A phenylalanine sits among the leucines of a mostly helical patch on the Hpt protein from Nitratidesulfovibrio. That patch was the target of the nanobody described here.

Target sequence: MSQPPLPPVFDIDGVLHRLQGDREFLTLLLDTFLPDFADRLTKMQVALGEGRLADLARLAHSLKGASATIGASRLHQRAAALDQACRDEDMATARLEWLGLLEDADLTREQIGAWLTANRT

Starting nanobody: EVQLVESGGGLVQPGGSLTLSCAASGFTFSDFIMAWYRQAPGKKRELVAIIINDGSTSYMKSVKGRFTISRDNAKNSVYLQMNSLRAEDTAVYYCAAANLGSLEHYWGQGTLVTVSS

Structure prediction before any mutation:
């Protein structure tokens, strides 16, 4: 028996429905978000690898805000947990939350890219 | 009470410039996507530009290179610098604020821009 598909990390079509089908706004928004998202992830990985928890907290806080604003709720929750772990100076928890965030971020980028390809043309 | 109050509209000649401002109150400004829309007489309201809460921007093709959106989170304000104005830019311009996670979406009352030779 085939496995049921996993639910999407980011419900882009649900966001479009809440925008009353405004594809232009959503396309422009996601095109704006995606490059900055990649840059943030790179900076966060460097900060964690160098043990710079204060910098990582600032970066996680920024991603938390951006994720909440576009309605990427799972990514928002991951960024919030990482932000808190960094503020608590809890390196072990920060590393665990980073791994979960990175996995969800990769899936989110794939979903956004696929959606843009399917909806731009 | 949430308010978005646009200002800076007026009459300008083709090729001229205007700066629109939108002052926001009643919500946490830094959590919102800010946008400018416009509606020309007899036409549908159309998106002009967006700026997300980190300052990143995007524009519709009709205004790219001529218009610049910016925000000042300390002043709870968003701006639209309009250069090289054309007759087809004549419209009522609306400030909008959106947070898609909280389902909050707000509109201003609009400010009229007339580009006439």
């Amino acid at each position: 028996m085939s496995q049921p598909p996993l639910p999407p990390v980011f419900d882009i079509d649900g966001v479009l429905h809440r925008l009353q089908g405004d594809r232009e706004f959503l396309t422009l928004l996601l095109d704006t978000f995606l490059p900055d998202f990649a840059d943030r992830l790179t900076k966060m990985q460097v900060a964690l690898g160098e043990g710079r928890l204060a910098d990582l907290a600032r970066l996680a806080h920024s991603l938390k805000g951006a994720s909440a604003t576009i309605g990427a709720s799972r990514l928002h929750q991951r960024a919030a947990a990482l932000d808190q772990a960094c503020r608590d100076e809890d390196m072990a928890t920060a590393r665990l939350e980073w791994l979960g965030l990175l996995e969800d971020a990769d899936l989110t980028r794939e979903q956004i890219g696929a959606w843009l390809t399917a909806n731009r043309t | 009470e949430v308010q978005l109050v646009e200002s800076g509209g007026g009459l300008v000649q083709p090729g001229g410039s205007l700066t629109l401002s939108c002052a926001a109150s009643g919500f946490t400004f830094s959590d919102f996507i800010m946008a400018w829309y416009r509606q020309a007489p007899g036409k549908k309201r159309e998106l002009v530009a967006i700026i997300i809460n980190d300052g990143s921007t995007s524009y519709m093709k009709s205004v790219k290179g001529r218009f610049t959106i910016s925000r000042d989170n300390a002043k709870n304000s968003v701006y639209l610098q309009m250069n090289s104005l054309r007759a087809e830019d004549t419209a009522v311009y609306y400030c909008a604020a959106a947070n898609l996670g909280s389902l909050e979406h707000y509109w201003g009352q609009g400010t009229l821009v007339t580009v006439s030779s």

Every structure and outcome below was computed, and none rests on a binding measurement. Residues are numbered sequentially along each chain, without an antibody numbering scheme. Each variant made one substitution in the working design, the best design up to that point, and was compared with it.

## S58R

S58R, in the binder's CDR2, was computed to be unfavorable. The serine had rested against target L28 and hydrogen-bonded to target T32. With arginine, the complex could not be modelled reliably, perhaps because a long, charged side chain did not fit where a small hydroxyl had.

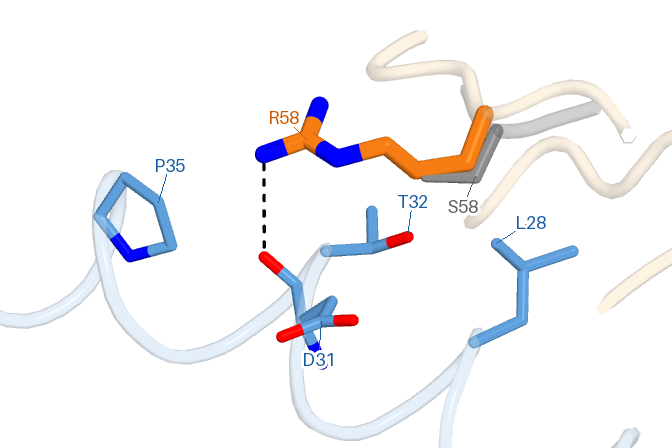
S58R, with the old side chain in gray, the new one in orange, and target L28, D31, T32 and P35 in blue. Each close-up shows one of several predicted models, with close polar atoms joined by dashes; a bond that most other predictions lack is treated as absent in the text.

## L100V

The CDR3 substitution L100V scored below the starting design. Leucine had nestled against target V15, L19 and I70, its backbone hydrogen-bonded to that of target T69. Valine gave no dependable binding geometry. Although also hydrophobic, it may have been too short to span this patch.

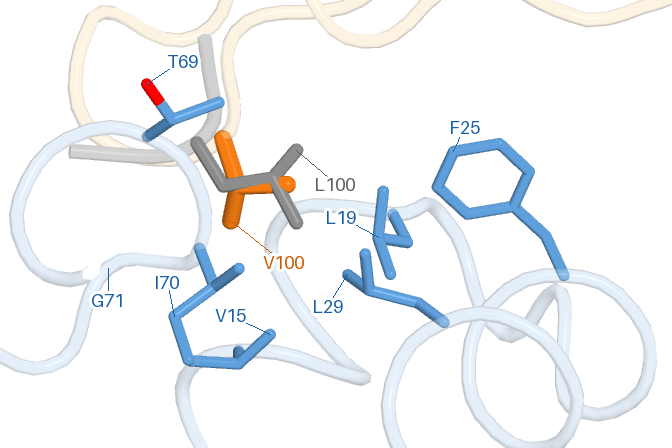
L100V with target V15, L19, F25, L29, T69, I70 and G71.

## A98G

With A98G, also in CDR3, the modelled interface deteriorated. Alanine had only grazed target T69, so lost contact hardly explains the result, and the variant's placement was uncertain. Glycine may have made the loop too flexible.

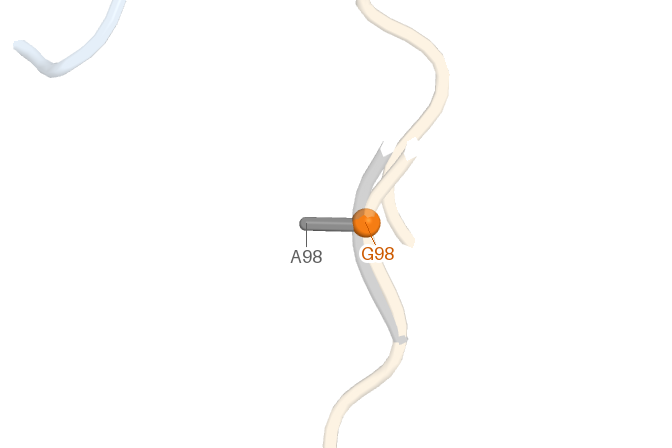
A98G laid onto the earlier design's pose, with no target residue near enough to draw.

## I33T

I33T, in CDR1, was predicted to be harmful. Isoleucine had touched target F25, L29 and T69, whereas the variant had no trustworthy docked arrangement. Threonine keeps the branching but is smaller and more polar, probably a poor trade beside an aromatic ring and a leucine.

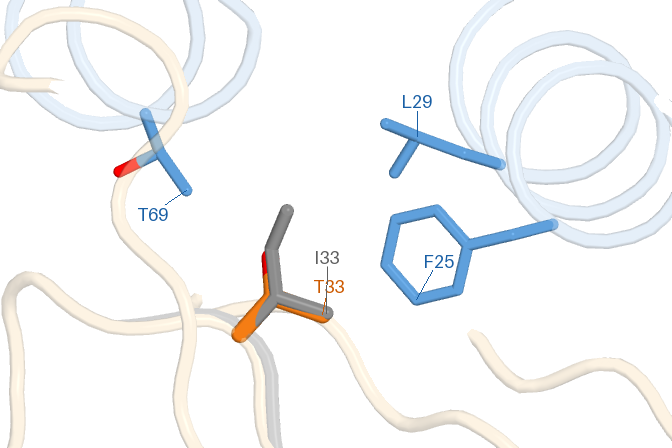
I33T overlaid on the earlier design's pose, with target F25, L29 and T69.

## D31R

In the binder's CDR1, D31R was expected to reduce affinity. The aspartate had hydrogen-bonded to target T69 through its backbone, which arginine could in principle also do. No reliable complex emerged, and the old contact left the cause unclear.

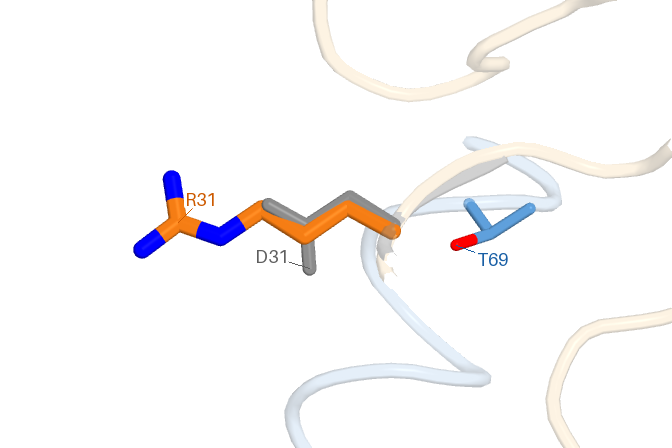
Binder D31R superimposed on the earlier design's pose, beside target T69.

## L100W

L100W scored below the starting design. The leucine's fit against target V15, L19 and I70 gave way to an uncertain binding mode. Tryptophan offers plenty of hydrophobic surface, but its broad, rigid rings may have been the wrong shape here.

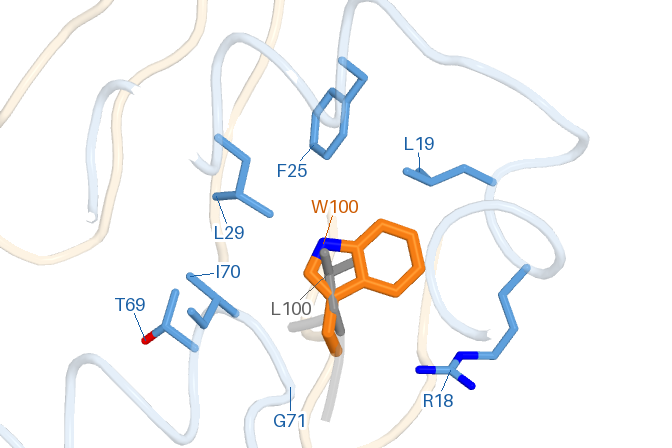
L100W among target R18, L19, F25, L29, T69, I70 and G71.

## L103R

With L103R in CDR3, the modelled interface improved, and this variant became the working design. Arginine lay against target R18 as leucine had, despite bringing like charges together. Binder L100 also gained a backbone hydrogen bond to R18. That bond may have outweighed the repulsion, which water can soften at a protein surface.

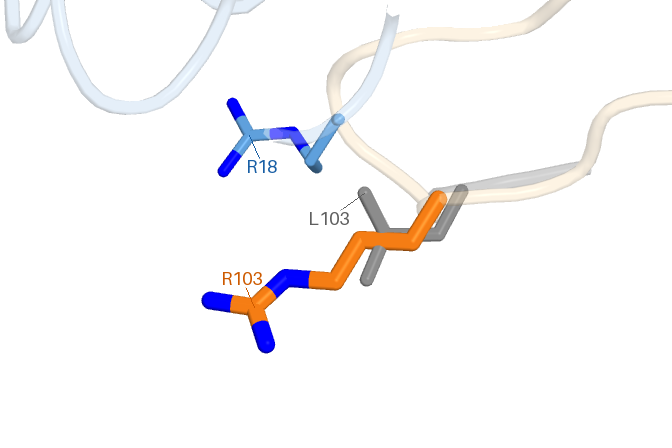
L103R next to target R18.

## S58R alongside R103

Made in the new working design, S58R was computed to be strongly unfavorable. Once more, a serine that met target L28 and T32 was replaced, and the binder could not be placed with confidence. The repeat suggested a local problem with arginine that R103 did not relieve.

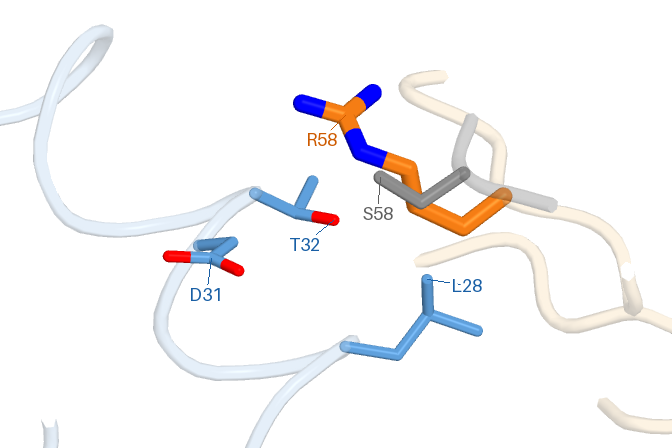
S58R with target L28, D31 and T32.

## L100D

L100D was predicted to be very harmful. Leucine had combined hydrophobic packing with backbone hydrogen bonds to target R18 and T69, while aspartate yielded no credible complex. Burying a carboxylate against target V15, L19 and I70 would probably strip away its water with little in return.

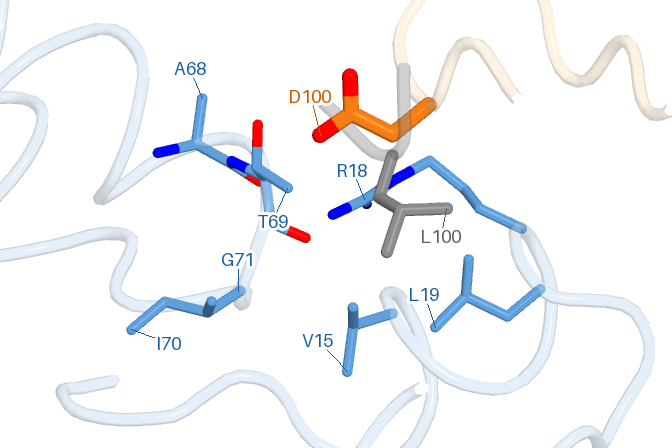
L100D with target V15, R18, L19, A68, T69, I70 and G71.

## D31R alongside R103

Binder D31R scored below the working design on this background too. This time the complex could be interpreted, and arginine kept the backbone hydrogen bond to target T69. The contacts therefore did not explain the decline.

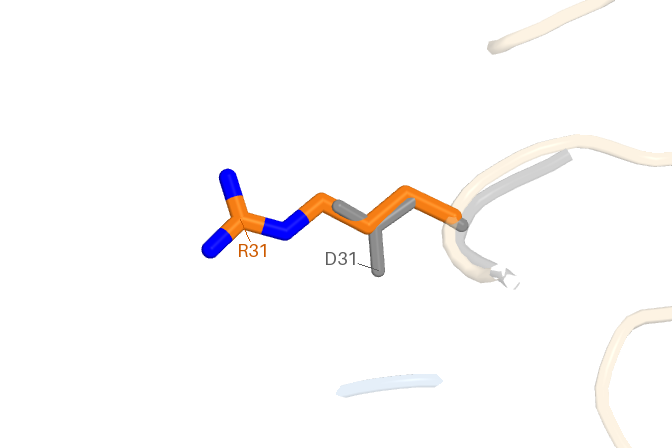
Binder D31R, with no target residue close enough to show.

## D31L

D31L, at the same binder position, was computed to be unfavorable. The backbone bond to target T69 survived, and binder Y37 even gained contact with target F25. Since both a basic and a hydrophobic replacement fared worse, aspartate may have helped indirectly, perhaps through the conformation of CDR1.

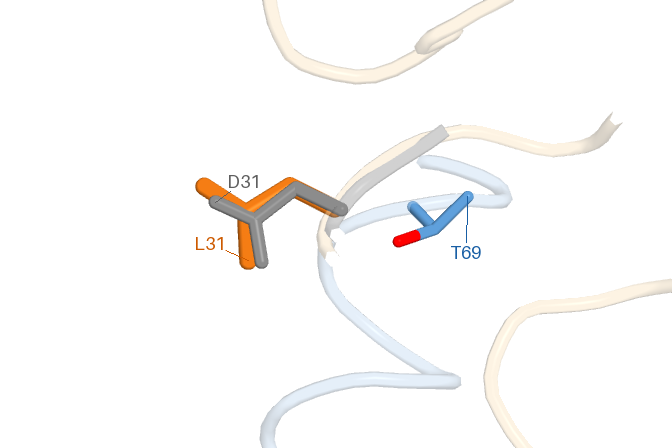
Binder D31L near target T69.

## I50Y

I50Y, in CDR2, made the modelled interface deteriorate sharply. Isoleucine had sat against the hydrophobic cluster of target F25, L28 and L29. Tyrosine left the docking unresolved, plausibly because its ring and hydroxyl needed more room than this helix face allowed.

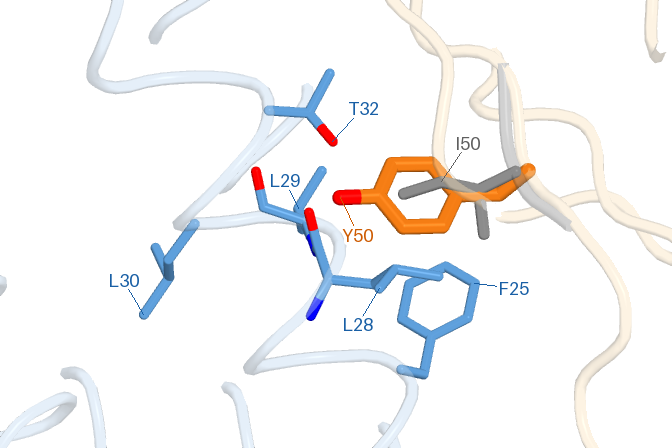
I50Y laid onto the earlier design's pose, with target F25, L28, L29, L30 and T32.

## I50L

I50L was predicted to be harmless but no real gain, so isoleucine stayed. Leucine reached the same target residues, F25, L28 and L29. Taken with the tyrosine result, this suggested that aliphatic character and size mattered more than where the side chain branched.

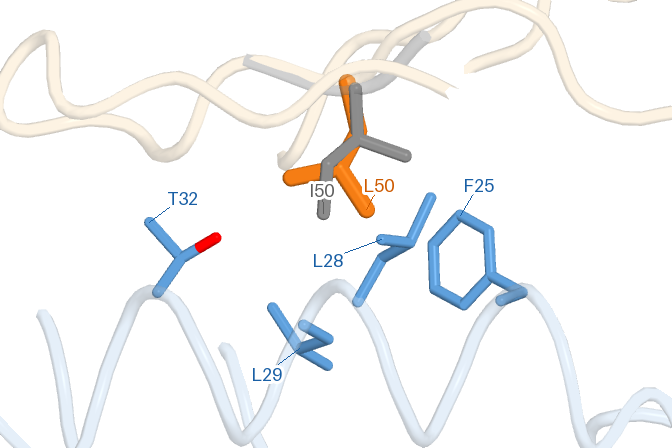
I50L against target F25, L28, L29 and T32.

## G101M

G101M, in CDR3, was expected to enhance affinity and joined L103R in the working design. Glycine had offered a hydrogen bond between its backbone and that of target A68. Methionine instead laid a flexible side chain across target A68, G71, S73 and H76, and binder I52 gained contact with target T69.

Binder D31 and L100 lost their backbone hydrogen bonds to T69, and binder S58 lost its bond to target T32. The added packing apparently more than repaid these losses.

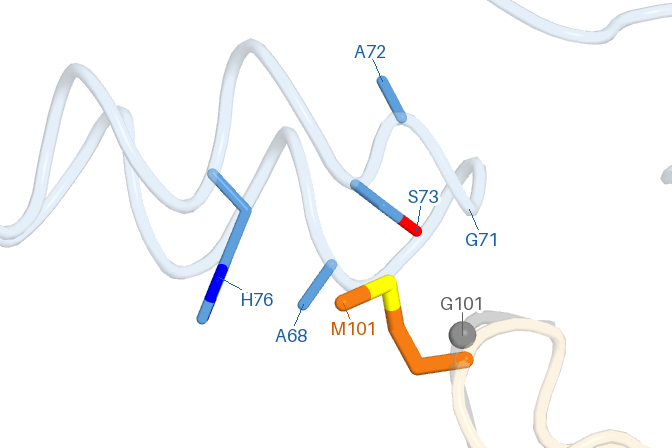
G101M with target A68, G71, A72, S73 and H76.

## L100Y

L100Y scored far below the working design. Leucine at this stage touched target L19 and I70, with a backbone hydrogen bond to R18. Tyrosine also reached target V15, F25, L29 and T69, and its backbone bonded to that of T69 instead.

Elsewhere, binder I33 lost target F25, binder L47 lost target E24, and binder Y37 traded a hydrogen bond to target D22 for contact with F25. Binder S58 regained its bond to target T32. The ring may have won its extra contacts by displacing its neighbors.

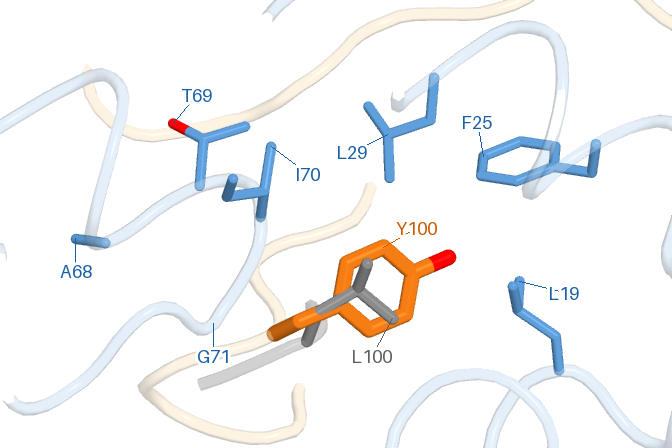
L100Y among target L19, F25, L29, A68, T69, I70 and G71.

## N53P

N53P, in CDR2, was computed to be strongly favorable and was carried forward. Asparagine had hydrogen-bonded to target T69 in the starting design but by now only brushed it. Proline settled against that threonine. Its ring supplies nonpolar surface and restricts the backbone, so it may also have steadied the loop.

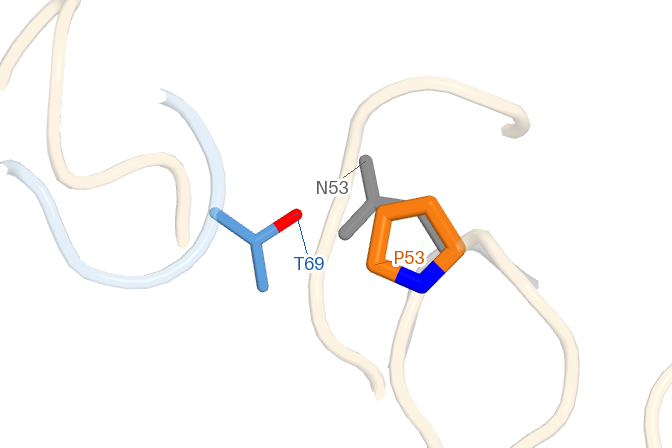
N53P beside target T69.

## H105R

H105R, in CDR3, scored about level with the working design and was not kept. Histidine had made only glancing contact with target R18 and Q20. Arginine leaned on target L19, hydrogen-bonded to its backbone and formed a salt bridge with target D22. The cost of desolvating and ordering a long side chain may have cancelled those gains.

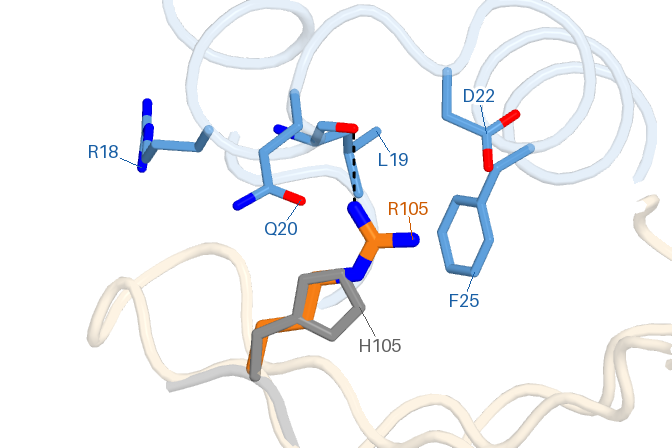
H105R with target R18, L19, Q20, D22 and F25.

## What the predictions favor

The best design overall carried N53P/G101M/L103R. It scored far above the start, and its interface was predicted with confidence.

Its sequence: EVQLVESGGGLVQPGGSLTLSCAASGFTFSDFIMAWYRQAPGKKRELVAIIIPDGSTSYMKSVKGRFTISRDNAKNSVYLQMNSLRAEDTAVYYCAAANLMSREHYWGQGTLVTVSS

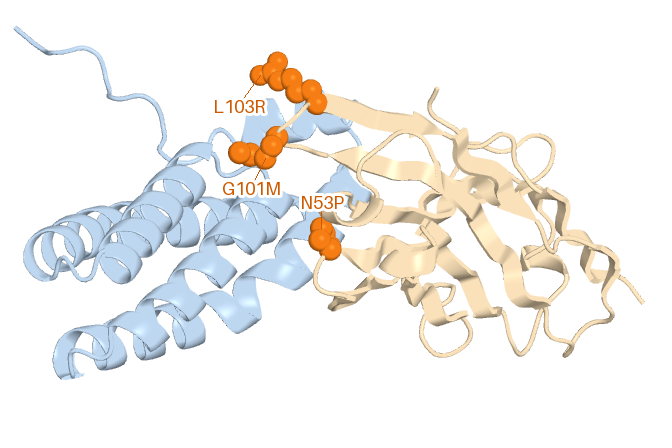
The whole final complex, with the target in pale blue, the binder in pale orange and the side chains that differ from the start as orange spheres.

The predictions favor a binder that covers target F25, L28 and L29 with medium-sized aliphatic side chains: isoleucine at 33 and isoleucine or leucine at 50. Binder framework residues L47 and M60 extended that surface and Y37 bonded to target D22, though none was varied. At binder position 100, facing target L19 and I70, leucine was preferred to every smaller, aromatic or acidic replacement tried.

Around this core, the predictions favor proline at binder position 53 against target T69, methionine at 101 reaching toward target H76, and arginine at 103 beside target R18. They also favor leaving binder D31, S58 and A98 as they were.

The substitutions to avoid are aromatic rings at 50 or 100, aspartate at 100, threonine at 33 and arginine at 58. Extra contacts, even a salt bridge, did not guarantee a better modelled interface, and this target appears to reward side chains that fit without disturbing the packing around them.